A nanobody against a CHAP domain protein from Enterobacterales

The target is a CHAP domain-containing protein from Enterobacterales, and the binder is a nanobody of 116 residues. Every structure and every conclusion about binding here comes from computation, not measurement.

Target sequence: MAWDKHKAVEYARIHAGNSSQKRCAHFVSEAIRHGGAHIHNTPHAKDMASNLYAAGFRPVFGEPREGDIAVIQPIAGHPSGHTSIYDGHGTWYSDFKQYSMYPGAAWRNARPAYQLYRQD

Starting nanobody: QVQLVESGGGLVRTGGSLRLSCAASGSGFVMNQAKWYRQAPGLQREWIATIDVLGGTDYASSVEGRFTGSRENEETVYLYLNNLEPEDTAVYYCEVYSFLEGRFYWGQGTQVTVSS

Structure prediction before any mutation:
Amino acid sequence: MAWDKHKAVEYARIHAGNSSQKRCAHFVSEAIRHGGAHIHNTPHAKDMASNLYAAGFRPVFGEPREGDIAVIQPIAGHPSGHTSIYDGHGTWYSDFKQYSMYPGAAWRNARPAYQLYRQD
Amino acid sequence: QVQLVESGGGLVRTGGSLRLSCAASGSGFVMNQAKWYRQAPGLQREWIATIDVLGGTDYASSVEGRFTGSRENEETVYLYLNNLEPEDTAVYYCEVYSFLEGRFYWGQGTQVTVSS
Repeated sequence: MAWDKHKAVEYARIHAGNSSQKRCAHFVSEAIRHGGAHIHNTPHAKDMASNLYAAGFRPVFGEPREGDIAVIQPIAGHPSGHTSIYDGHGTWYSDFKQYSMYPGAAWRNARPAYQLYRQD
Repeated sequence: QVQLVESGGGLVRTGGSLRLSCAASGSGFVMNQAKWYRQAPGLQREWIATIDVLGGTDYASSVEGRFTGSRENEETVYLYLNNLEPEDTAVYYCEVYSFLEGRFYWGQGTQVTVSS
């Protein structure tokens, strides 16, 4: 029943762009499917949690690990929220490469709620 | 179906203390990050504290050192108000984002009144 988180992270690393294309939910869902988990699409990151549950992911707390999926609540100017997959080594991938879970200054200033999801 | 309820407000003298609580009720709701705001008469709502899912806290400078947030469990957080001053008089609100429902929840607020 396990998925291959390494394959998902490798897909994300290879395909992430240099900047946001405003499709992080679709991108992260594709990476998850590349790891072998069956997840449905959603247009908005803020709505990812139910799809993650259906695909076998569960919320976790504490230090992030390879293959963890972050879902971040909406903030002003970003009504869809944000989502990314963690590589285990400090890099997060959405439709673009991020060097922190919060992808930019607006997110770091707002410090919005987030939830990590994991499947073994 | 999900409701947030703030409570614990009241009338207190300058220098006094109160414990506010924000509790979720409803099936299956898990409170992630909770944010505390307050609104004094004639002013806009002011963010004052954040309590994250692991119990970590962050505070506005106006209350840092006097207010302490804590998490009891996945349904309840507290805000301890110490060394209260008349300018702390406000309605205190709790905001929580539901990741499963993809939307924000707010409570009705609890009144704190600090007399001199």

The site takes in a helix bearing Ala49 and Tyr53, strands bearing Val71, Ile72, Tyr114 and Gln115, and loops that contribute Pro59, Phe61, Gln73, Pro74 and Arg111 through Ala113. Numbering is sequential along each chain and follows no antibody scheme.

The starting nanobody meets this surface with all three CDR loops. Asn32 and Gln33 of CDR1 make hydrogen bonds, Val53 and Leu54 of CDR2 lie against the target's Phe61, and Asp58 forms a salt bridge with the target's Arg111. CDR3 supplies Tyr97, Phe99, Leu100 and Phe104. Each mutant is built on the best design so far, initially this one, and compared with it.

In the computational screen, Tyr97→Arg is predicted to weaken binding greatly. The CDR3 tyrosine rests against the target's Gln73 and Pro74, whereas the arginine mutant cannot be placed reliably on the target. A flexible, charged side chain is probably a poor substitute for a flat ring beside a proline. Tyr97 stays.

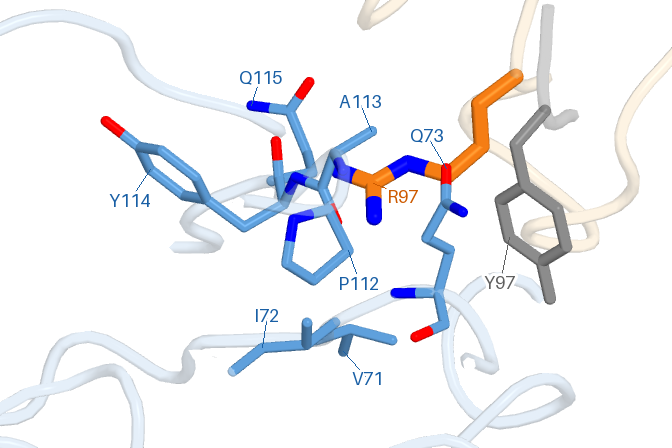
Tyr97→Arg overlaid on the earlier pose near the target's Gln73, Pro112 and Ala113, with the old side chain gray, the new one orange and target residues blue. Here and below, any dashes link polar atoms that lie close in one sampled model; the description keeps to bonds found in a majority of the models.

My read on Lys35→Gln is probably no real difference in predicted affinity. This CDR1 lysine only grazes the target's Ala110, Arg111 and Pro112, and glutamine finds no lasting contact. Removing a positive charge near an arginine might seem useful, but the position appears too peripheral for that to matter. The lysine is kept.

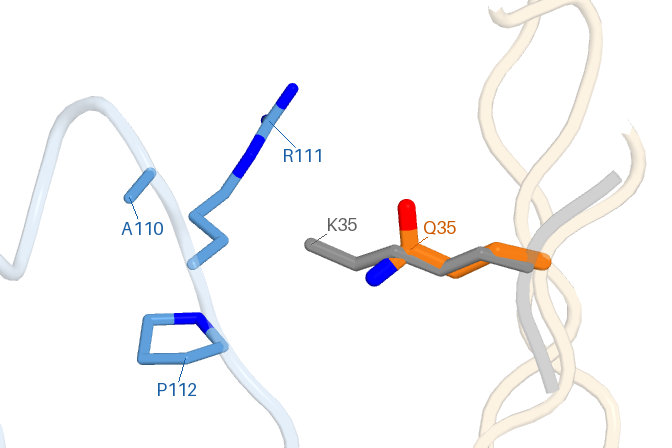
Lys35→Gln beside the target's Ala110, Arg111 and Pro112.

Computed against the best design so far, Tyr97→Phe with Leu100→Val comes out strongly negative for binding. In CDR3, Tyr97 covers the target's Gln73 and Pro74, while Leu100 reaches Ala49 and Tyr53 on the target's helix. With the hydroxyl gone from one and the other shortened, no dependable pose emerges. This mutant alone cannot apportion the blame, and both replacements are dropped.

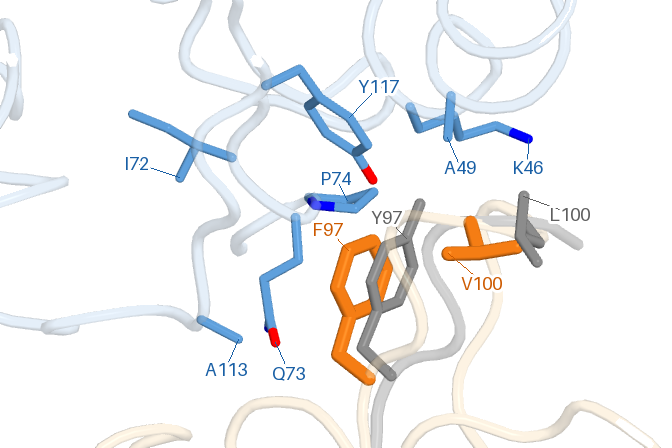
Tyr97→Phe and Leu100→Val superimposed on the earlier pose, with the target's Lys46, Ala49, Gln73 and Pro74.

With Tyr97→Phe alone, the nanobody's modelled grip on the target loosens sharply. Phenylalanine retains the ring that lay against the target's Gln73 and Pro74, yet the placement of the complex becomes uncertain. The hydroxyl evidently matters, although the contacts show no hydrogen bond from it to the target. This replacement is enough to account for the preceding loss, leaving the effect of valine at position 100 unknown. Tyr97 is retained.

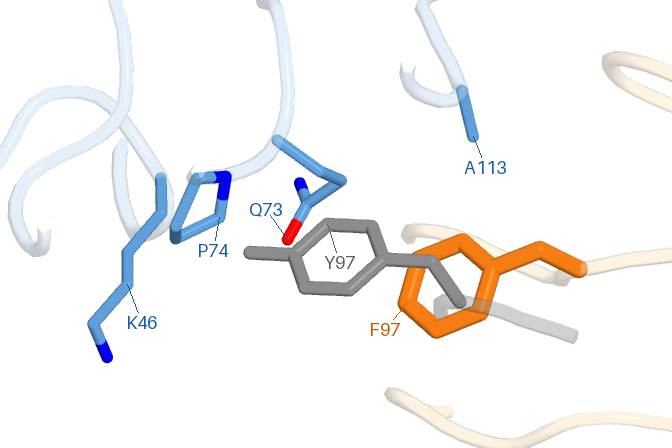
Tyr97→Phe with the target's Lys46, Gln73, Pro74 and Ala113.

For Gln33→Trp, the predicted consequence for complex formation is a large loss. The CDR1 glutamine hydrogen-bonds to the backbone of the target's Arg111 and Ala113 and also leans on Ala113. The tryptophan mutant has no convincing pose. An indole is much bulkier than an amide and cannot both donate and accept hydrogen bonds as an amide does, so it plausibly fails on both shape and chemistry. Gln33 stays.

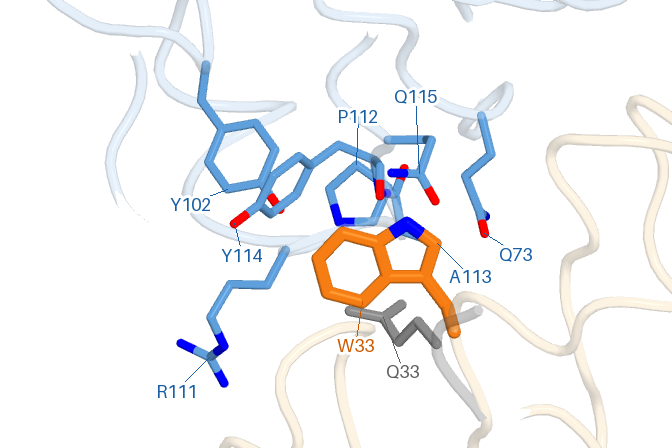
Gln33→Trp placed on the earlier pose, near the target's Arg111, Pro112 and Ala113.

Introducing Met31→Ile is expected to raise binding to the target. Neither side chain makes a persistent target contact from this CDR1 position, so the contacts do not explain the gain. One possibility is that the β-branched isoleucine restricts the loop to a useful shape. This mutant becomes the best design so far.

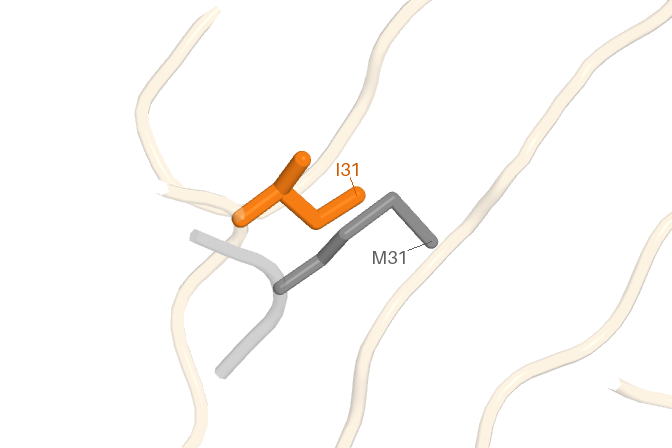
Met31→Ile, with no target residue near enough to be drawn.

The screen predicts that Gln33→Ile together with Phe99→Arg weakens binding severely. Gln33 had been bonding to the target's backbone, and Phe99 of CDR3 had been nestled among the target's Val71, Ile72, Gln73, Ala113, Tyr114 and Gln115. The mutant settles into no trustworthy pose. Isoleucine has no polar group for those bonds, and arginine brings charge to a partly nonpolar patch. Either could be responsible, and neither is kept.

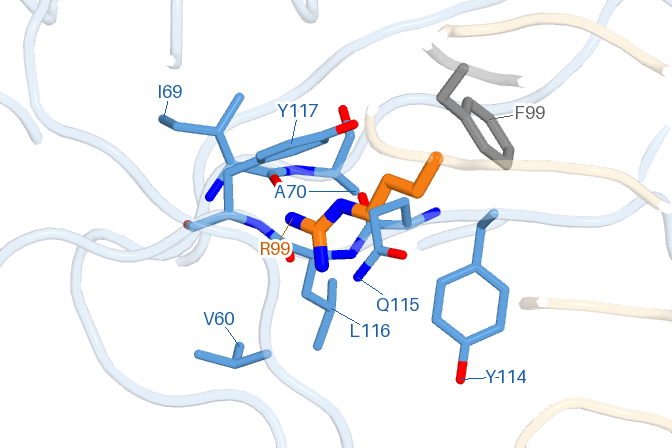
Phe99→Arg laid onto the earlier pose, near the target's Tyr114, Gln115 and Tyr117.

I read Asn32→Ser as a probable gain in predicted affinity. Asn32 bonded to the target's Tyr114 backbone and Gln115 in the starting model, but in the Ile31 design it only brushes that stretch. Serine sits against the target's Gln115 and hydrogen-bonds to it, suggesting that a shorter polar side chain fits this gap better. The interface also shifts: framework Arg71 reaches the target's Phe61, while Tyr97 leaves the target's Pro74 and Phe104 leaves its Gln73. Ser32 is carried forward alongside Ile31.

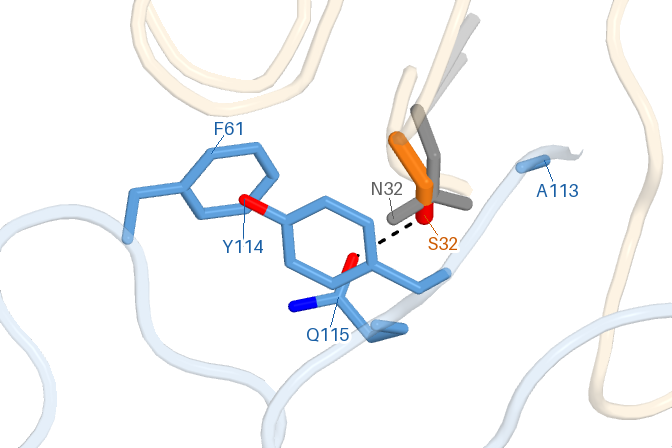
Asn32→Ser with the target's Phe61, Ala113, Tyr114 and Gln115.

Set against the best design so far, Gly28→Asp computes as essentially flat for binding. The CDR1 glycine scarcely meets the target's Tyr53, whereas aspartate lies against it. A carboxylate beside an aromatic ring, with no hydrogen bond or salt bridge to show for it, presumably earns little. Gly28 remains.

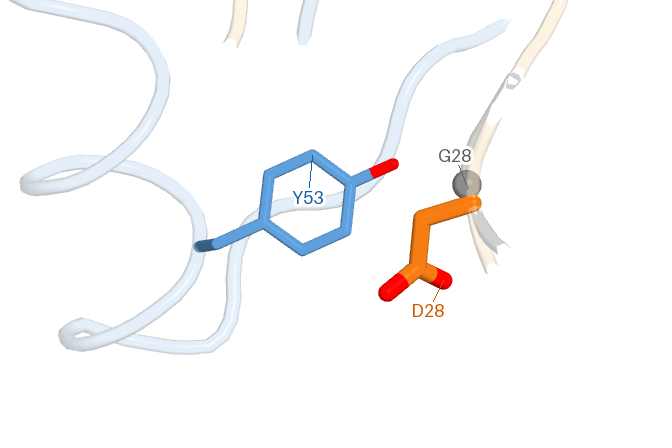
Gly28→Asp next to the target's Tyr53.

The predicted hold of the Ile31→Tyr mutant on the target slackens greatly. Ile31 by now makes a glancing contact with the target's Phe61, but tyrosine yields no reliable pose, let alone a stack with that ring. Since methionine and isoleucine are both accommodated, I infer that this part of CDR1 prefers an aliphatic side chain to a large polar aromatic. Ile31 is kept.

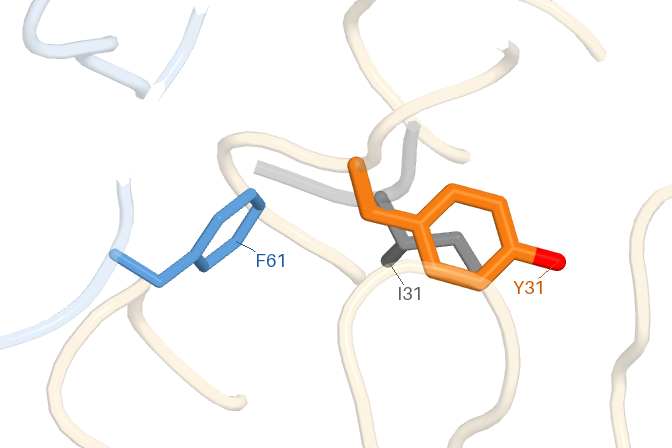
Ile31→Tyr overlaid on the earlier pose beside the target's Phe61.

The computed effect of Tyr97→His on complex formation is a heavy loss. Tyrosine contacts the target's Gln73 in the best design so far, while histidine holds no stable contact, and the nanobody's Leu100 also comes away from the target's Ala49. Arginine, phenylalanine and histidine all fall well short here, which suggests that the position needs tyrosine's particular combination of ring, length and hydroxyl. The tyrosine stays.

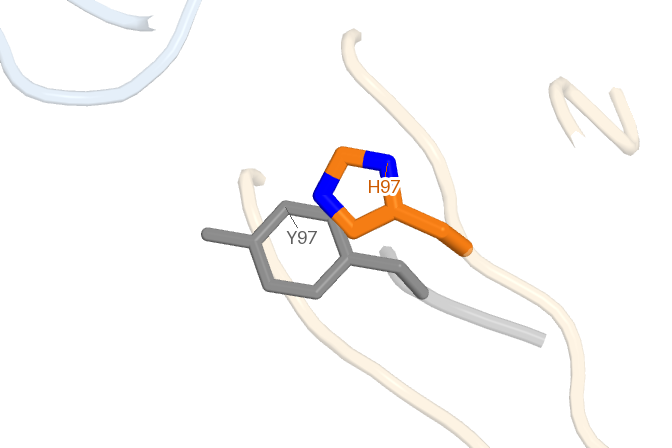
Tyr97→His with the earlier nanobody laid onto the new pose and no target residue close enough to appear.

Introducing Phe99→Thr is predicted to lower binding substantially. The phenyl ring spans the target's Val71 to Gln73 on one side and Ala113 to Gln115 on the other, and with threonine the nanobody has no well-defined position. A small, partly polar side chain probably cannot fill that space. Because this is a single replacement, it shows directly that the model depends on Phe99, which is retained.

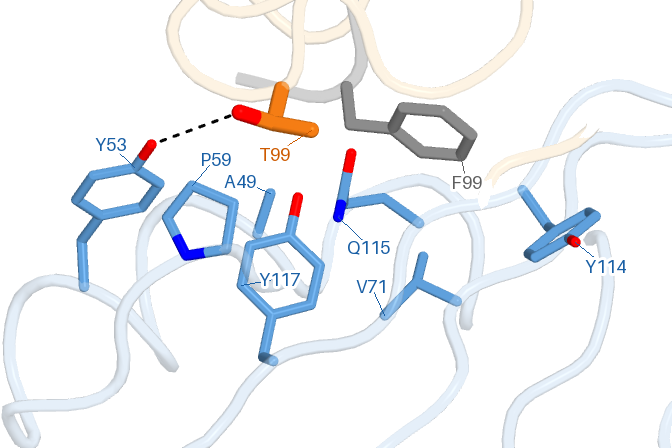
Phe99→Thr among the target's Val71, Tyr114, Gln115 and Tyr117.

In the screen, Val30→Ile combined with Val53→Ser is predicted to strengthen binding. At position 30 in CDR1, isoleucine lies on the target's Pro59 and Phe61 just as valine did, with one more carbon to offer. At position 53 in CDR2, valine pressed against the target's Phe61 and Tyr114; serine keeps the first contact and turns the second into a hydrogen bond. The nanobody's Tyr97 and Phe104 also regain the target's Pro74 and Gln73, respectively. Both changes make chemical sense, but their shares of the gain cannot be separated. Both are carried forward.

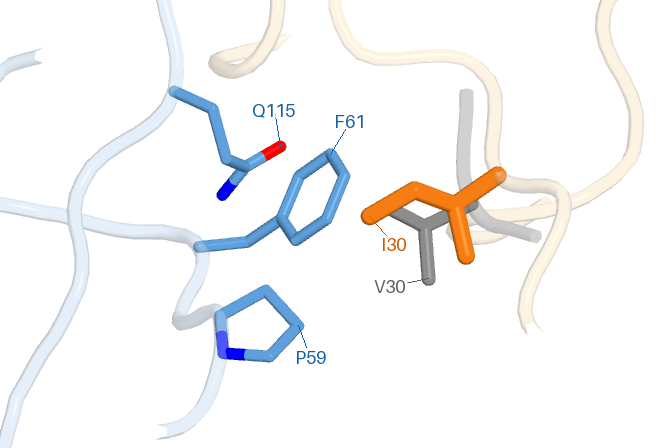
Val30→Ile with the target's Pro59, Phe61 and Gln115.

My reading of Ile30→Val with Phe104→Tyr is probably a large loss in predicted affinity. Valine still covers the target's Pro59 and Phe61. In CDR3, Tyr104 hydrogen-bonds to the target's Gln73, which phenylalanine simply rested against, and the nanobody's Asp52 and Leu54 move onto the target's Tyr114. However, Gln33 loses its bond to the target's Ala113 backbone, Ser53 loses its bond to the target's Tyr114, and Tyr97 slips off the target's Pro74. The new contacts seem to come at the cost of better ones, and neither replacement is adopted.

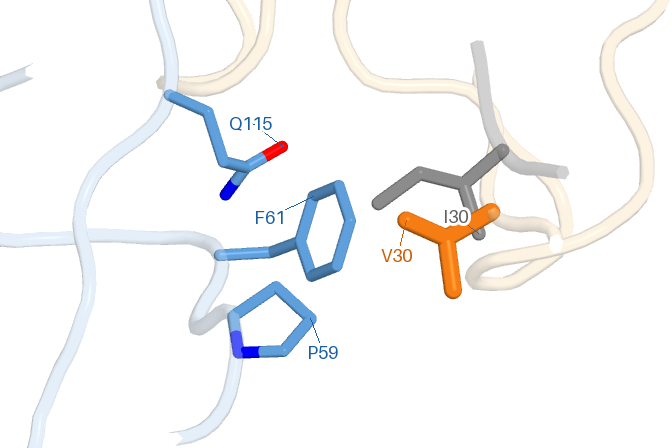
Ile30→Val near the target's Pro59, Phe61 and Gln115.

Compared with the best design so far, Ser32→Gly is computed to be strongly unfavorable for binding. Serine hydrogen-bonds to the target's Gln115, and the glycine mutant gives no credible pose. Glycine removes the hydroxyl and may also make CDR1 floppier. Taken with the asparagine result, this suggests the position should be small but still polar. Ser32 stays.

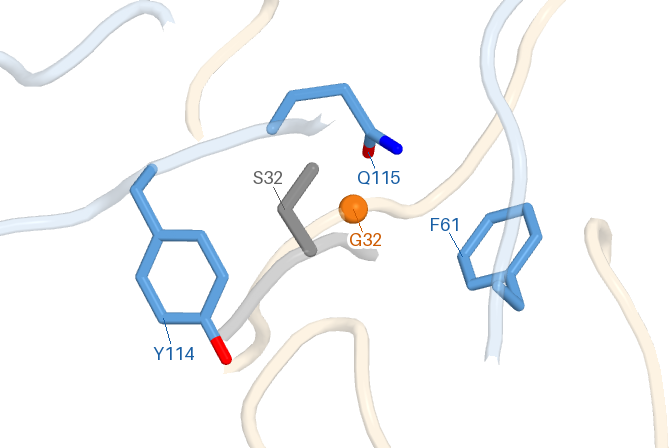
Ser32→Gly with the target's Phe61, Tyr114 and Gln115.

With Phe104→Tyr alone, the modelled grip on the target loosens drastically. Phenylalanine rests on the target's Gln73, but this time tyrosine keeps no consistent contact. Leu54 again moves onto the target's Tyr114, while Gln33 loses its bonds to the target's Arg111 and Ala113 backbone and Ser53 its bond to the target's Tyr114. In both mutants carrying it, the added hydroxyl appears to unsettle the wider interface. It suffices for a large loss, so the earlier pair says little about Ile30→Val. Phe104 is kept.

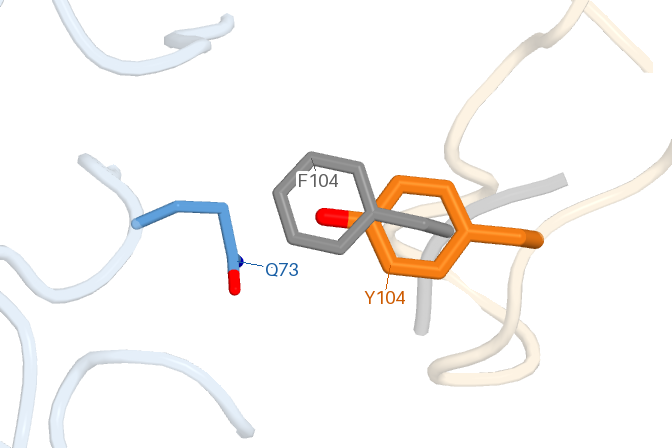
Phe104→Tyr beside the target's Gln73.

The best design overall carries Val30→Ile, Met31→Ile, Asn32→Ser and Val53→Ser. It is predicted to bind far better than the starting nanobody, and its interface is modelled with confidence.

Final nanobody: QVQLVESGGGLVRTGGSLRLSCAASGSGFIISQAKWYRQAPGLQREWIATIDSLGGTDYASSVEGRFTGSRENEETVYLYLNNLEPEDTAVYYCEVYSFLEGRFYWGQGTQVTVSS

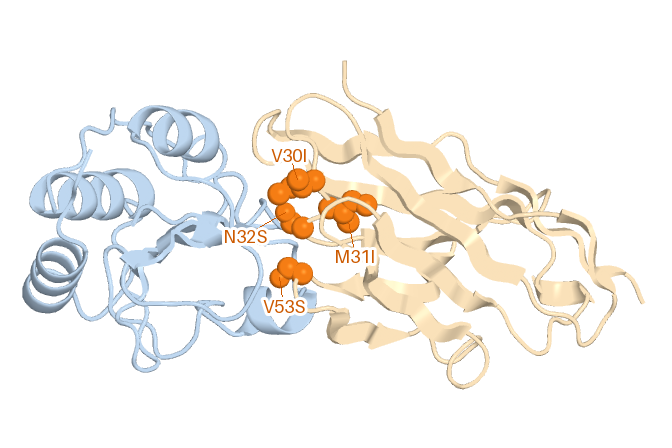
The whole final complex, with the target pale blue, the nanobody pale orange and the side chains that differ from the start as orange spheres.

For this target, the predictions favor leaving the aromatic residues of CDR3 as they are. Phe99 supplies a large nonpolar ring between the target's Val71 to Gln73 and Ala113 to Gln115 segments, Tyr97 lies on the target's Gln73 and Pro74, and Phe104 adjoins that same Gln73. Tyrosine and phenylalanine are not interchangeable here: position 97 wants the hydroxyl and position 104 does better without it. Leu100 contacts the target's Ala49 and Tyr53, though it is never varied alone.

In CDR1 and CDR2, the predictions favor well-placed polar groups: Gln33 for the backbone of the target's Arg111 and Ala113, Ser32 for its Gln115, and Ser53 for its Tyr114. Ile30 covers the target's Pro59 and Phe61, with framework Arg71 and Glu74 also leaning on that phenylalanine, although Ile30 and Ser53 are supported only as a pair. Position 31 does best with isoleucine despite having little direct contact, and the replacements tried at 28 and 35 hardly matter. The changes the models argue against are bulky aromatics at 31 or 33, glycine at 32, a small polar residue at 99, and any new contact that costs the existing hydrogen bonds.